Target, a putative L-fucose mutarotase from Mobilicoccus: MLRHIPSVLSPDLVKALMEMGEGDEIVLGEAGLPAHSVHPQVLRADGVEIVDLLAAVLELMPLDMTSDEQVILLGDDDGNPPPSWERYEPLFAGDVEVAALPRAGFYENMVGAAVVVVTGTRERGSSIVLRKGALD

Starting antibody Fv: VH: QVQLQQSGDDLVKPGASVKLSCKASGYTFTSKYMDWIKQRPGQGLEWIGRINPYNGETYYNEIFKGKATLTVDISSSTAYIQLSSLSSEDSAVYFCARFELFNKRLDYWGQGTSVTVSS VL: DIQMTQSPASLSASVGETVTITCRTSGDIGSKLAWYQQKQGKSPQLLVYNAKNLADGVPSRFSGSGSVTQYTLKISSLQPEDFGNYYCQHDKRALLTFGGGTKVEIK

Structure prediction before any mutation:
Amino acid sequence: MLRHIPSVLSPDLVKALMEMGEGDEIVLGEAGLPAHSVHPQVLRADGVEIVDLLAAVLELMPLDMTSDEQVILLGDDDGNPPPSWERYEPLFAGDVEVAALPRAGFYENMVGAAVVVVTGTRERGSSIVLRKGALD
Amino acid sequence: QVQLQQSGDDLVKPGASVKLSCKASGYTFTSKYMDWIKQRPGQGLEWIGRINPYNGETYYNEIFKGKATLTVDISSSTAYIQLSSLSSEDSAVYFCARFELFNKRLDYWGQGTSVTVSS
Amino acid sequence: DIQMTQSPASLSASVGETVTITCRTSGDIGSKLAWYQQKQGKSPQLLVYNAKNLADGVPSRFSGSGSVTQYTLKISSLQPEDFGNYYCQHDKRALLTFGGGTKVEIK
């Protein structure tokens, strides 16, 4: 255990966050996410909820404020955000830009992620993508 | 359902300060941002700033820095704006409005509070 | 900083006519634009968001369109209750700006 590192973050996840370059993306996925069939680097956070993991990641990882969007949600076919967004929204700074992709586009985007984390969250549509930025 | 109920109108003297309130109901107060907007008589809308009730983080229009201070009281689901060093240019209606980050919109507005600065 | 230029500043029209209000931006805002209606002595109310999405409860005679730097609000078959002021709005990186407004007068 280290000071200042949220205990919900595994050693492998902390390592992955440190290894990500600026502009790299991390996916925090619901339990049913087809991560292993789509991406070569999958970490497991079984028994952890996305909202808790998200809060912990945001304590450590800056977002890429040079990009058009820093956050990608798993939206419906009309591009609406999922119900889970209401719980995530206050965790972000008010100057963050957010997009939503329908399921097919979300999975396509996930192929290019640096790491995918599969969690214990069962709620459908709760998966979220974060783009890492530079420390200011 | 969602309601933003603002405090009553105020008549104040130049140089004084005033604190206006906006009580939220019908939703989880900490789940959305709260913005404040100024409208002088016969004039357009002017954005003052934003507060995140979840953690108290604030953002200000540059021209209102030093004039306005935004705060919240989570236990009473109430947002506040304090206006300092009042002058006649501060005579206006002040609105609170709920800001939703995904769609970048002010979806619910309070009824407004009129502040009149007179000697 | 994105500047918002709203036109016309005022207009008069008869009941049943169609009117168009324009909002021009100094740079591409990605269709993240909202429209508000403010009736005399009332608070503003959301009409349109994301340039073209009608807010709940707004009559279908209102429609929004546009992209990049030019956006329009159209009021088809103008009604007496449509009298008032209309404002466009954009937010980026927690800097929210309103257009200068358009006063719609019914004859």

The site spans the target's helical residues Trp85 to Leu91, the loop from Phe92 to Glu97 and the strand from Val98 to Ala100, with Leu73 and loops around Met65 and Pro81 nearby. Antibody residues are marked HC (heavy chain) or LC (light chain) and numbered sequentially along each chain; unmarked residues are the target's. Nothing is measured in a lab: structures are predicted, and each effect is judged from a computed score. Each trial is compared with the reference, the best design so far.

What happens when HC Asn52 goes to Tyr and HC Tyr59 to Lys in CDR-H2? Predicted binding is reduced. The old residues hydrogen-bond to the backbones of Pro90 and Gly94, respectively. The new tyrosine only leans on Pro90, and the lysine leaves Gly94 for a salt bridge with Asp95, which apparently cannot repay the lost bonds.

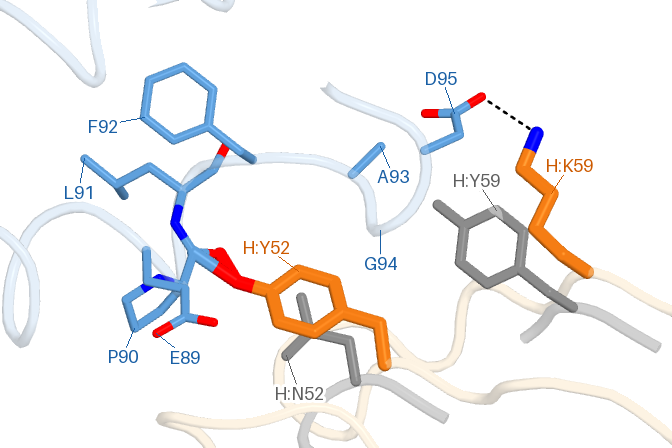
HC Asn52 to Tyr and HC Tyr59 to Lys near Pro90, Gly94 and Asp95, with old side chains gray, new ones orange and target residues blue. Here and below, any dashes link polar atoms that lie close in one sampled model; the text counts only contacts that most of the models share.

How do HC Glu100 to Ile and HC Phe102 to Met fare in CDR-H3? They are expected to reduce affinity sharply. HC Phe102 fills a hydrophobic patch of Leu73, Pro81, Trp85, Val98, Ala99 and Ala100, whereas methionine misses Leu73 and Trp85. Isoleucine removes a like charge beside Glu89, and HC Lys32 gains a salt bridge to Glu86. Poorer filling may outweigh these gains, though either swap could be responsible.

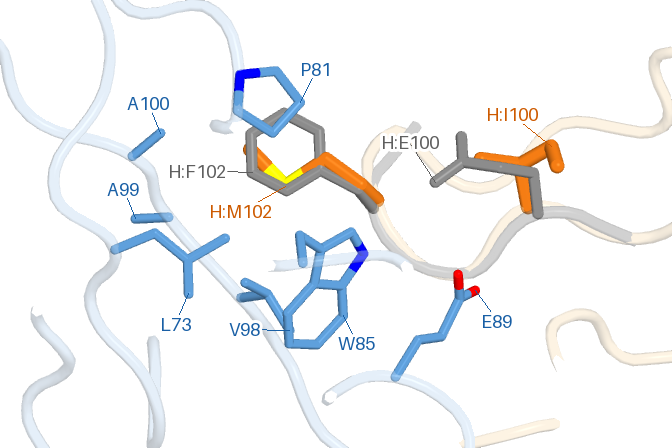
HC Glu100 to Ile and HC Phe102 to Met with Leu73, Trp85 and Glu89.

What does HC Tyr33 to Phe do in CDR-H1? It is predicted to be helpful and enters the reference. Without its hydroxyl, the ring gives up hydrogen bonds to the Glu89 and Phe92 backbones and lies against Ala93 and Gly94, while HC Arg50 gains a bond to the Gly94 backbone. A nonpolar ring plausibly sits well on such small residues.

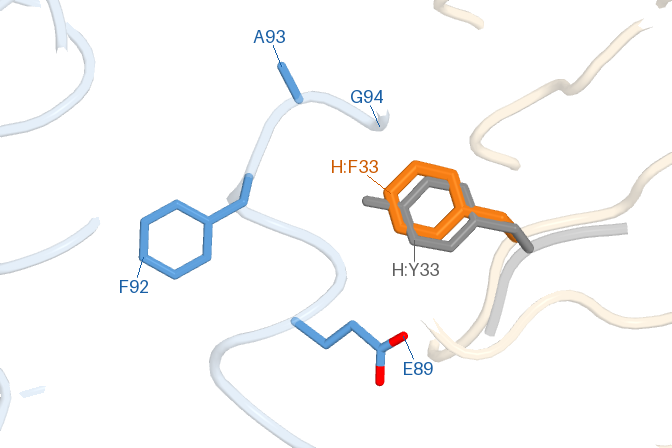
HC Tyr33 to Phe beside Glu89, Phe92, Ala93 and Gly94.

Does LC Lys92 to Arg in CDR-L3 matter? Predicted binding is unchanged, so the reference stands. Lysine only grazes Glu97, while arginine forms a salt bridge with Asp68, perhaps too exposed to water to add much.

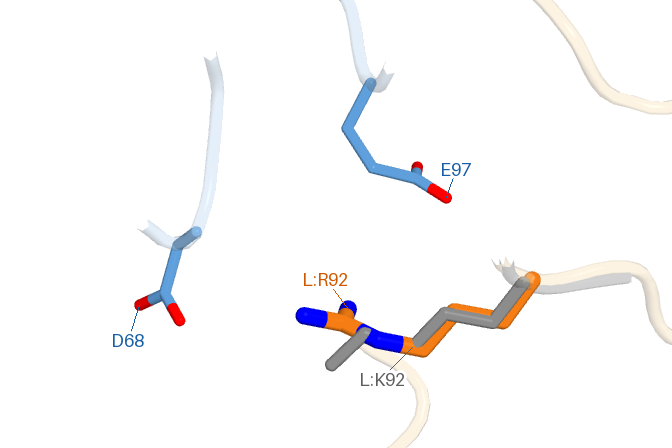
LC Lys92 to Arg near Asp68 and Glu97.

What follows from HC Phe33 to Gly, HC Asn52 to Glu and HC Lys104 to Val? The set is predicted to be strongly deleterious. The variant cannot be placed reliably, so its contacts are unknown. It removes the ring over Ala93 and Gly94, the amide bonded to Pro90, and the CDR-H3 lysine that grips the Val96 backbone and pairs with Glu97. Their shares of the damage cannot be separated.

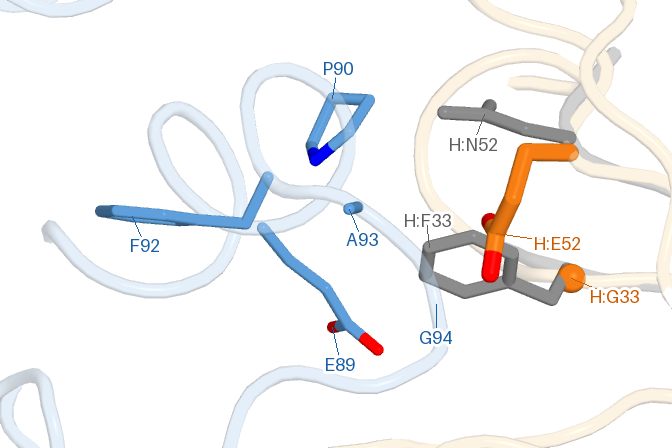
HC Phe33 to Gly and HC Asn52 to Glu near Pro90, Ala93 and Gly94, with the variant overlaid on the earlier pose.

What about HC Asn103 to Phe in CDR-H3 with LC Leu96 to Met in CDR-L3? The pair is expected to enhance affinity, and both swaps are kept. Asparagine has no lasting contact, but phenylalanine rests on Pro81, and aromatic rings often pair well with proline. LC position 96 stays off the target, though an indirect contribution is possible.

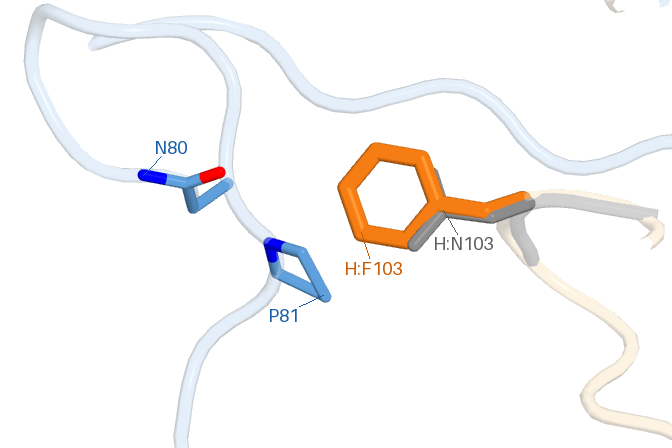
HC Asn103 to Phe beside Asn80 and Pro81.

What is the effect of LC Ala94 to His in CDR-L3? This variant is far inferior by the score. Alanine nestles against Asp95; histidine instead contacts Gly94 and bonds to its backbone. HC Phe33, HC Arg50 and HC Tyr59 all lose contacts with that glycine, suggesting that the larger side chain crowds them out.

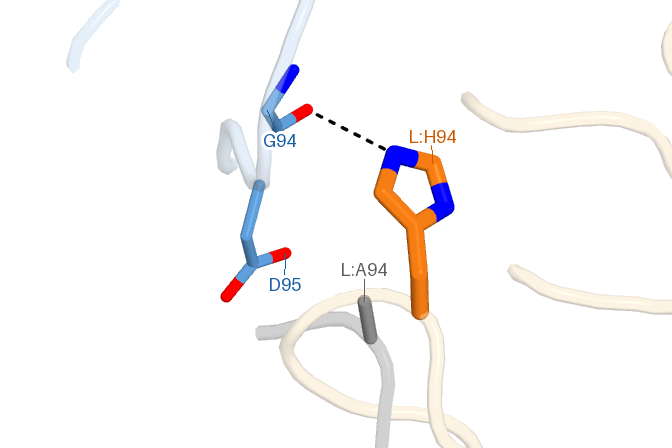
LC Ala94 to His near Gly94 and Asp95.

How do HC Ser31 to Gly, HC Tyr59 to His and LC Ser31 to Thr combine? Predicted binding is improved, and all three join the reference. Histidine gives up tyrosine's backbone bond but touches both Gly94 and Asp95. Nearby, HC Arg50 settles against Gly94, HC Asn52 bonds to the Phe92 backbone and HC Glu57 meets Ala93. HC position 31 still only skims the helix, and LC position 31, in CDR-L1, stays clear. A closer CDR-H2 fit may explain the gain, but no swap is isolated.

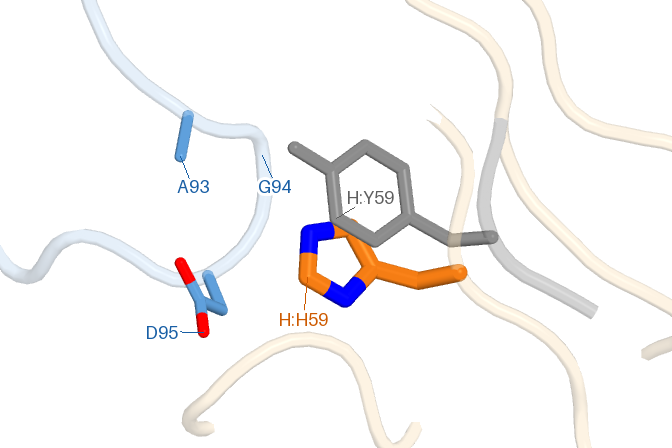
HC Tyr59 to His beside Ala93, Gly94 and Asp95.

What does HC Phe102 to Leu do? It is predicted to be neutral and is not kept. Leucine loses Leu73 and Ala100 but holds Pro81, Trp85, Val98 and Ala99. Aromaticity thus seems optional, and the Trp85 contact, absent in the methionine variant, may matter more.

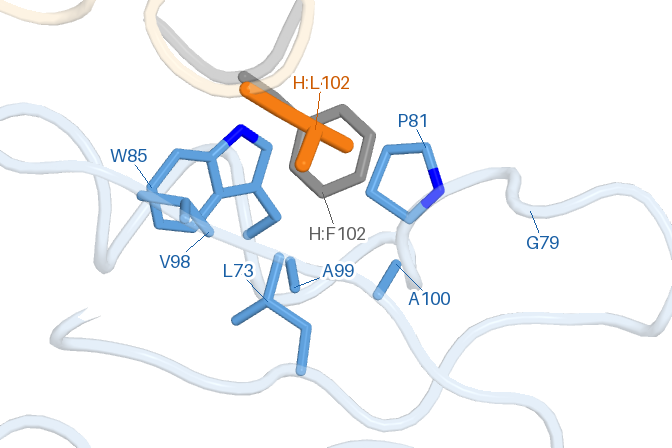
HC Phe102 to Leu among Leu73, Pro81, Trp85 and Val98.

How does LC Lys92 to Arg fare alongside LC Arg93 to Asn? Predicted binding stays level, as does the reference. LC position 92 moves from Glu97 to the Asp68 backbone. LC position 93 trades bonds to the Met65 and Ser67 backbones for one to the Asp95 backbone. Its own main chain still bonds to Glu97, which may be why the side chain is replaceable.

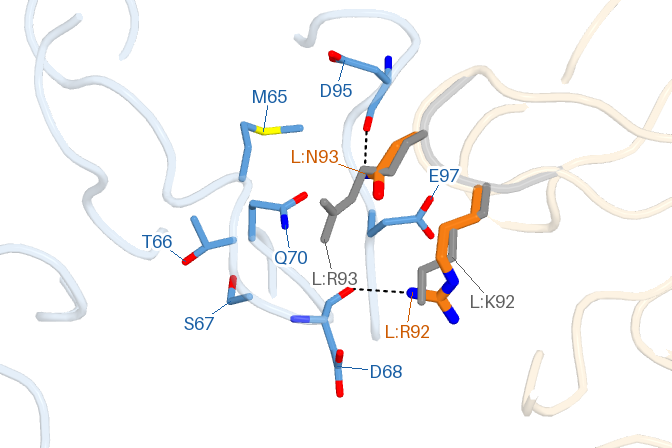
LC Lys92 to Arg and LC Arg93 to Asn near Met65, Ser67, Asp68, Asp95 and Glu97.

What comes of HC Gly31 to Phe, HC Phe103 to His and LC Arg93 to Tyr? They are predicted to be harmless, but are not adopted. The new phenylalanine reaches Glu86, histidine only brushes Pro81, and tyrosine keeps most of arginine's contacts. LC Lys92 pairs with Asp68, while HC Glu100 loses a hydrogen bond to Trp85. Gains and losses may cancel.

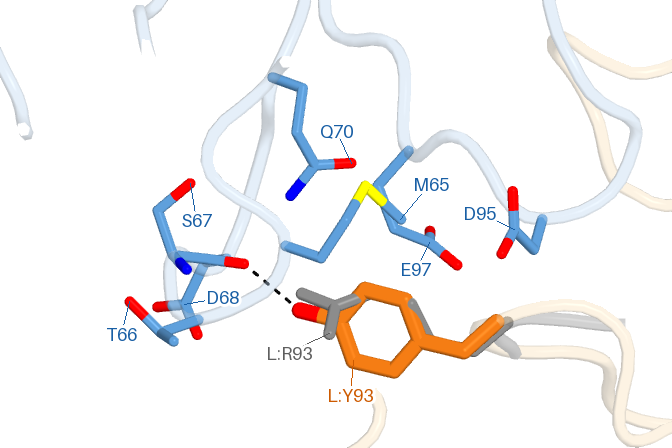
LC Arg93 to Tyr beside Met65, Ser67 and Glu97.

And HC Phe33 to Arg? Predicted binding is unchanged, and phenylalanine stays. Arginine leaves Ala93 and Gly94 to bond with the Phe92 backbone. HC Arg50 loses Gly94 and HC Asn52 loses Phe92, but LC Arg93 gains bonds to Gln70 and the Asp95 backbone, which may compensate.

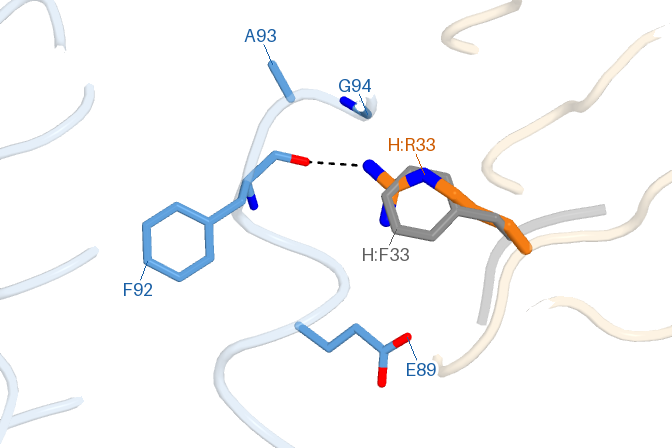
HC Phe33 to Arg near Phe92, Ala93 and Gly94.

Does HC Gly31 to Trp in CDR-H1 make a difference? It is predicted to be neutral and is set aside. Unlike glycine, tryptophan lies against Glu86, but a charged surface residue probably offers a ring little reward.

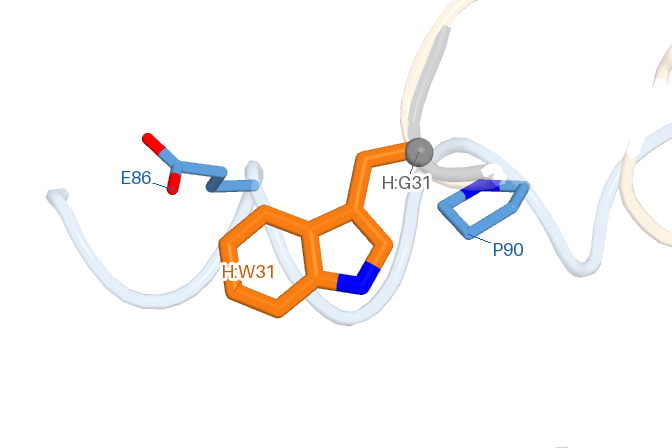
HC Gly31 to Trp near Glu86 and Pro90.

What do HC Phe99 to Tyr and HC Leu101 to Glu do in CDR-H3? They are expected to reduce affinity. Tyrosine, like phenylalanine, hardly reaches the target. Glutamate gains bonds to the Asp95 and Val96 backbones, but abandons leucine's contacts with Trp85 and Val98 and sets a negative charge beside Glu89, a likely cost. HC Arg50 and HC Glu57 also lose contacts.

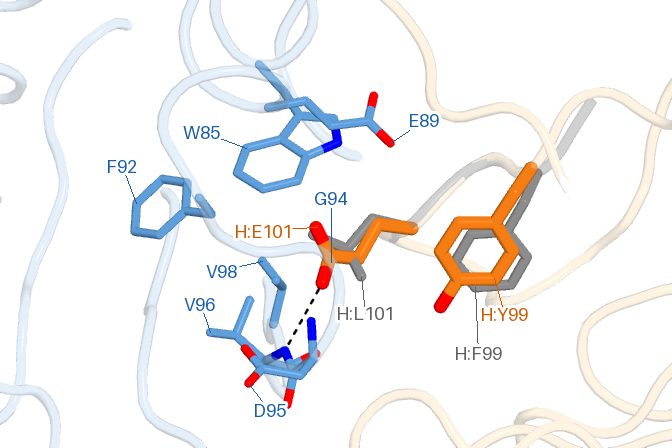
HC Phe99 to Tyr and HC Leu101 to Glu among Trp85, Glu89, Val96 and Val98.

How do HC Gly31 to Glu, HC Tyr54 to Trp and LC Ala94 to Leu fare? The set is predicted to be harmful. Glutamate brings a like charge near Glu86, while tryptophan covers Pro90 and Leu91 just as tyrosine does. Leucine extends from Asp95 onto Gly94, and CDR-H2 loses contacts at Phe92 and Gly94. Repulsion and crowding are both plausible causes.

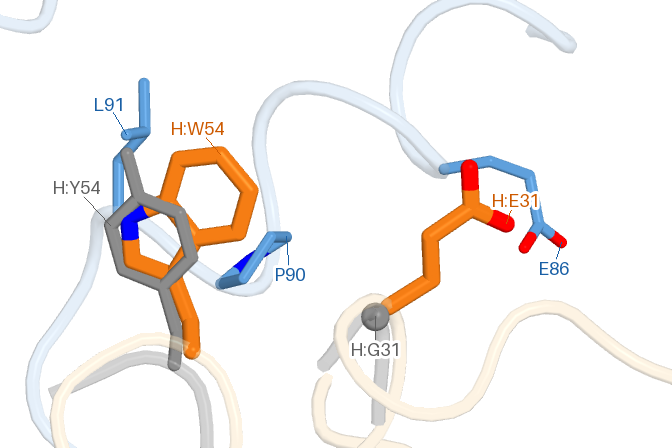
HC Gly31 to Glu and HC Tyr54 to Trp beside Glu86, Pro90 and Leu91.

What if HC Phe103 returns to Asn and LC Arg93 goes to Lys? Predicted binding is unchanged, and neither swap is kept. The Pro81 contact disappears, lysine reproduces arginine's contacts, and LC Lys92 pairs with Asp68. The ring at HC position 103 seems dispensable in this combination.

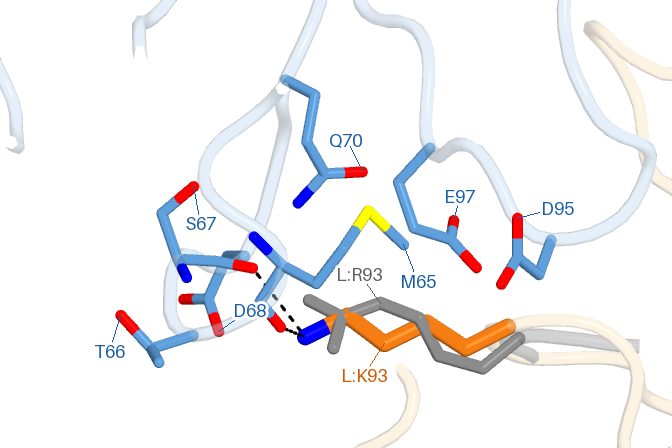
LC Arg93 to Lys near Met65, Ser67 and Glu97.

What results from HC Phe33 to Trp, HC Leu101 to Lys and HC Phe102 to Leu? The variant is inferior by the score. The leucine, neutral alone, here covers the whole hydrophobic patch, so suspicion falls on the other two swaps. Tryptophan loses Ala93, and lysine bonds to the Ala93, Gly94 and Val96 backbones but puts a charge among nonpolar residues. HC Arg50 and HC Asn52 each lose a backbone bond.

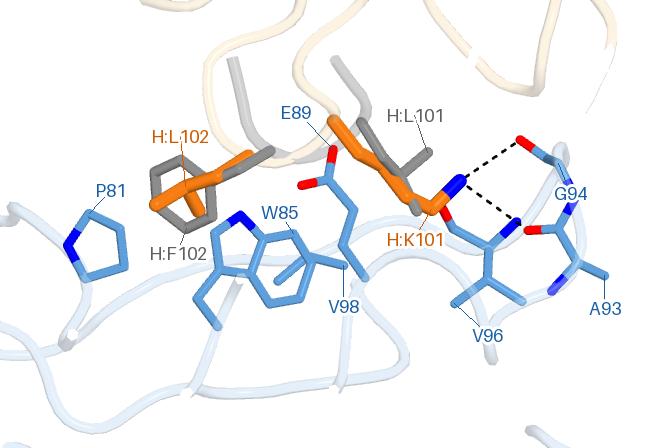
HC Leu101 to Lys and HC Phe102 to Leu among Pro81, Trp85, Gly94 and Val98.

The best design carries HC Gly31, HC Phe33, HC His59, HC Phe103, LC Thr31 and LC Met96. It is far superior to the start by the score, with a confidently predicted interface.

Its sequence: VH: QVQLQQSGDDLVKPGASVKLSCKASGYTFTGKFMDWIKQRPGQGLEWIGRINPYNGETHYNEIFKGKATLTVDISSSTAYIQLSSLSSEDSAVYFCARFELFFKRLDYWGQGTSVTVSS VL: DIQMTQSPASLSASVGETVTITCRTSGDIGTKLAWYQQKQGKSPQLLVYNAKNLADGVPSRFSGSGSVTQYTLKISSLQPEDFGNYYCQHDKRALMTFGGGTKVEIK

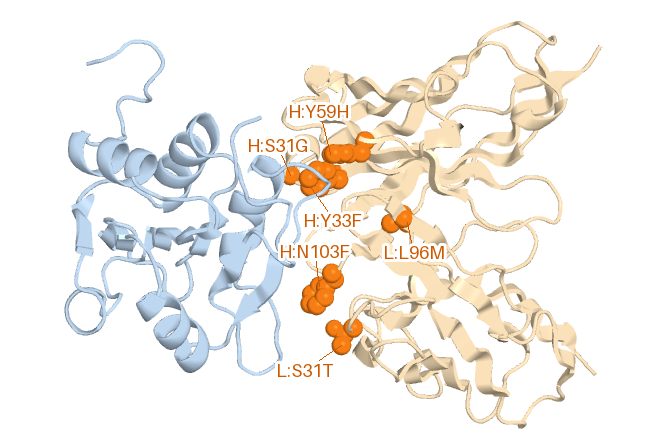
The whole final complex, with the target pale blue, the binder pale orange and side chains that differ from the start as orange spheres.

The predictions favor a hydrophobic CDR-H3 tip against Trp85 and Val98, with leucine at HC position 101 and phenylalanine or leucine at HC position 102. Around the Phe92 to Asp95 loop, they favor HC Phe33 (arginine is tolerated), HC His59, and backbone hydrogen bonds from HC Arg50 and HC Asn52. An aromatic at HC position 54 covers Pro90 and Leu91, while HC Lys32 and HC Lys104 pair with Glu89 and Glu97, though none of these three is tested alone. LC positions 92 and 93 and HC position 103 accept varied side chains. The predictions argue against bulk at LC position 94, charge at HC position 101 and probably new acids near Glu86 or Glu89.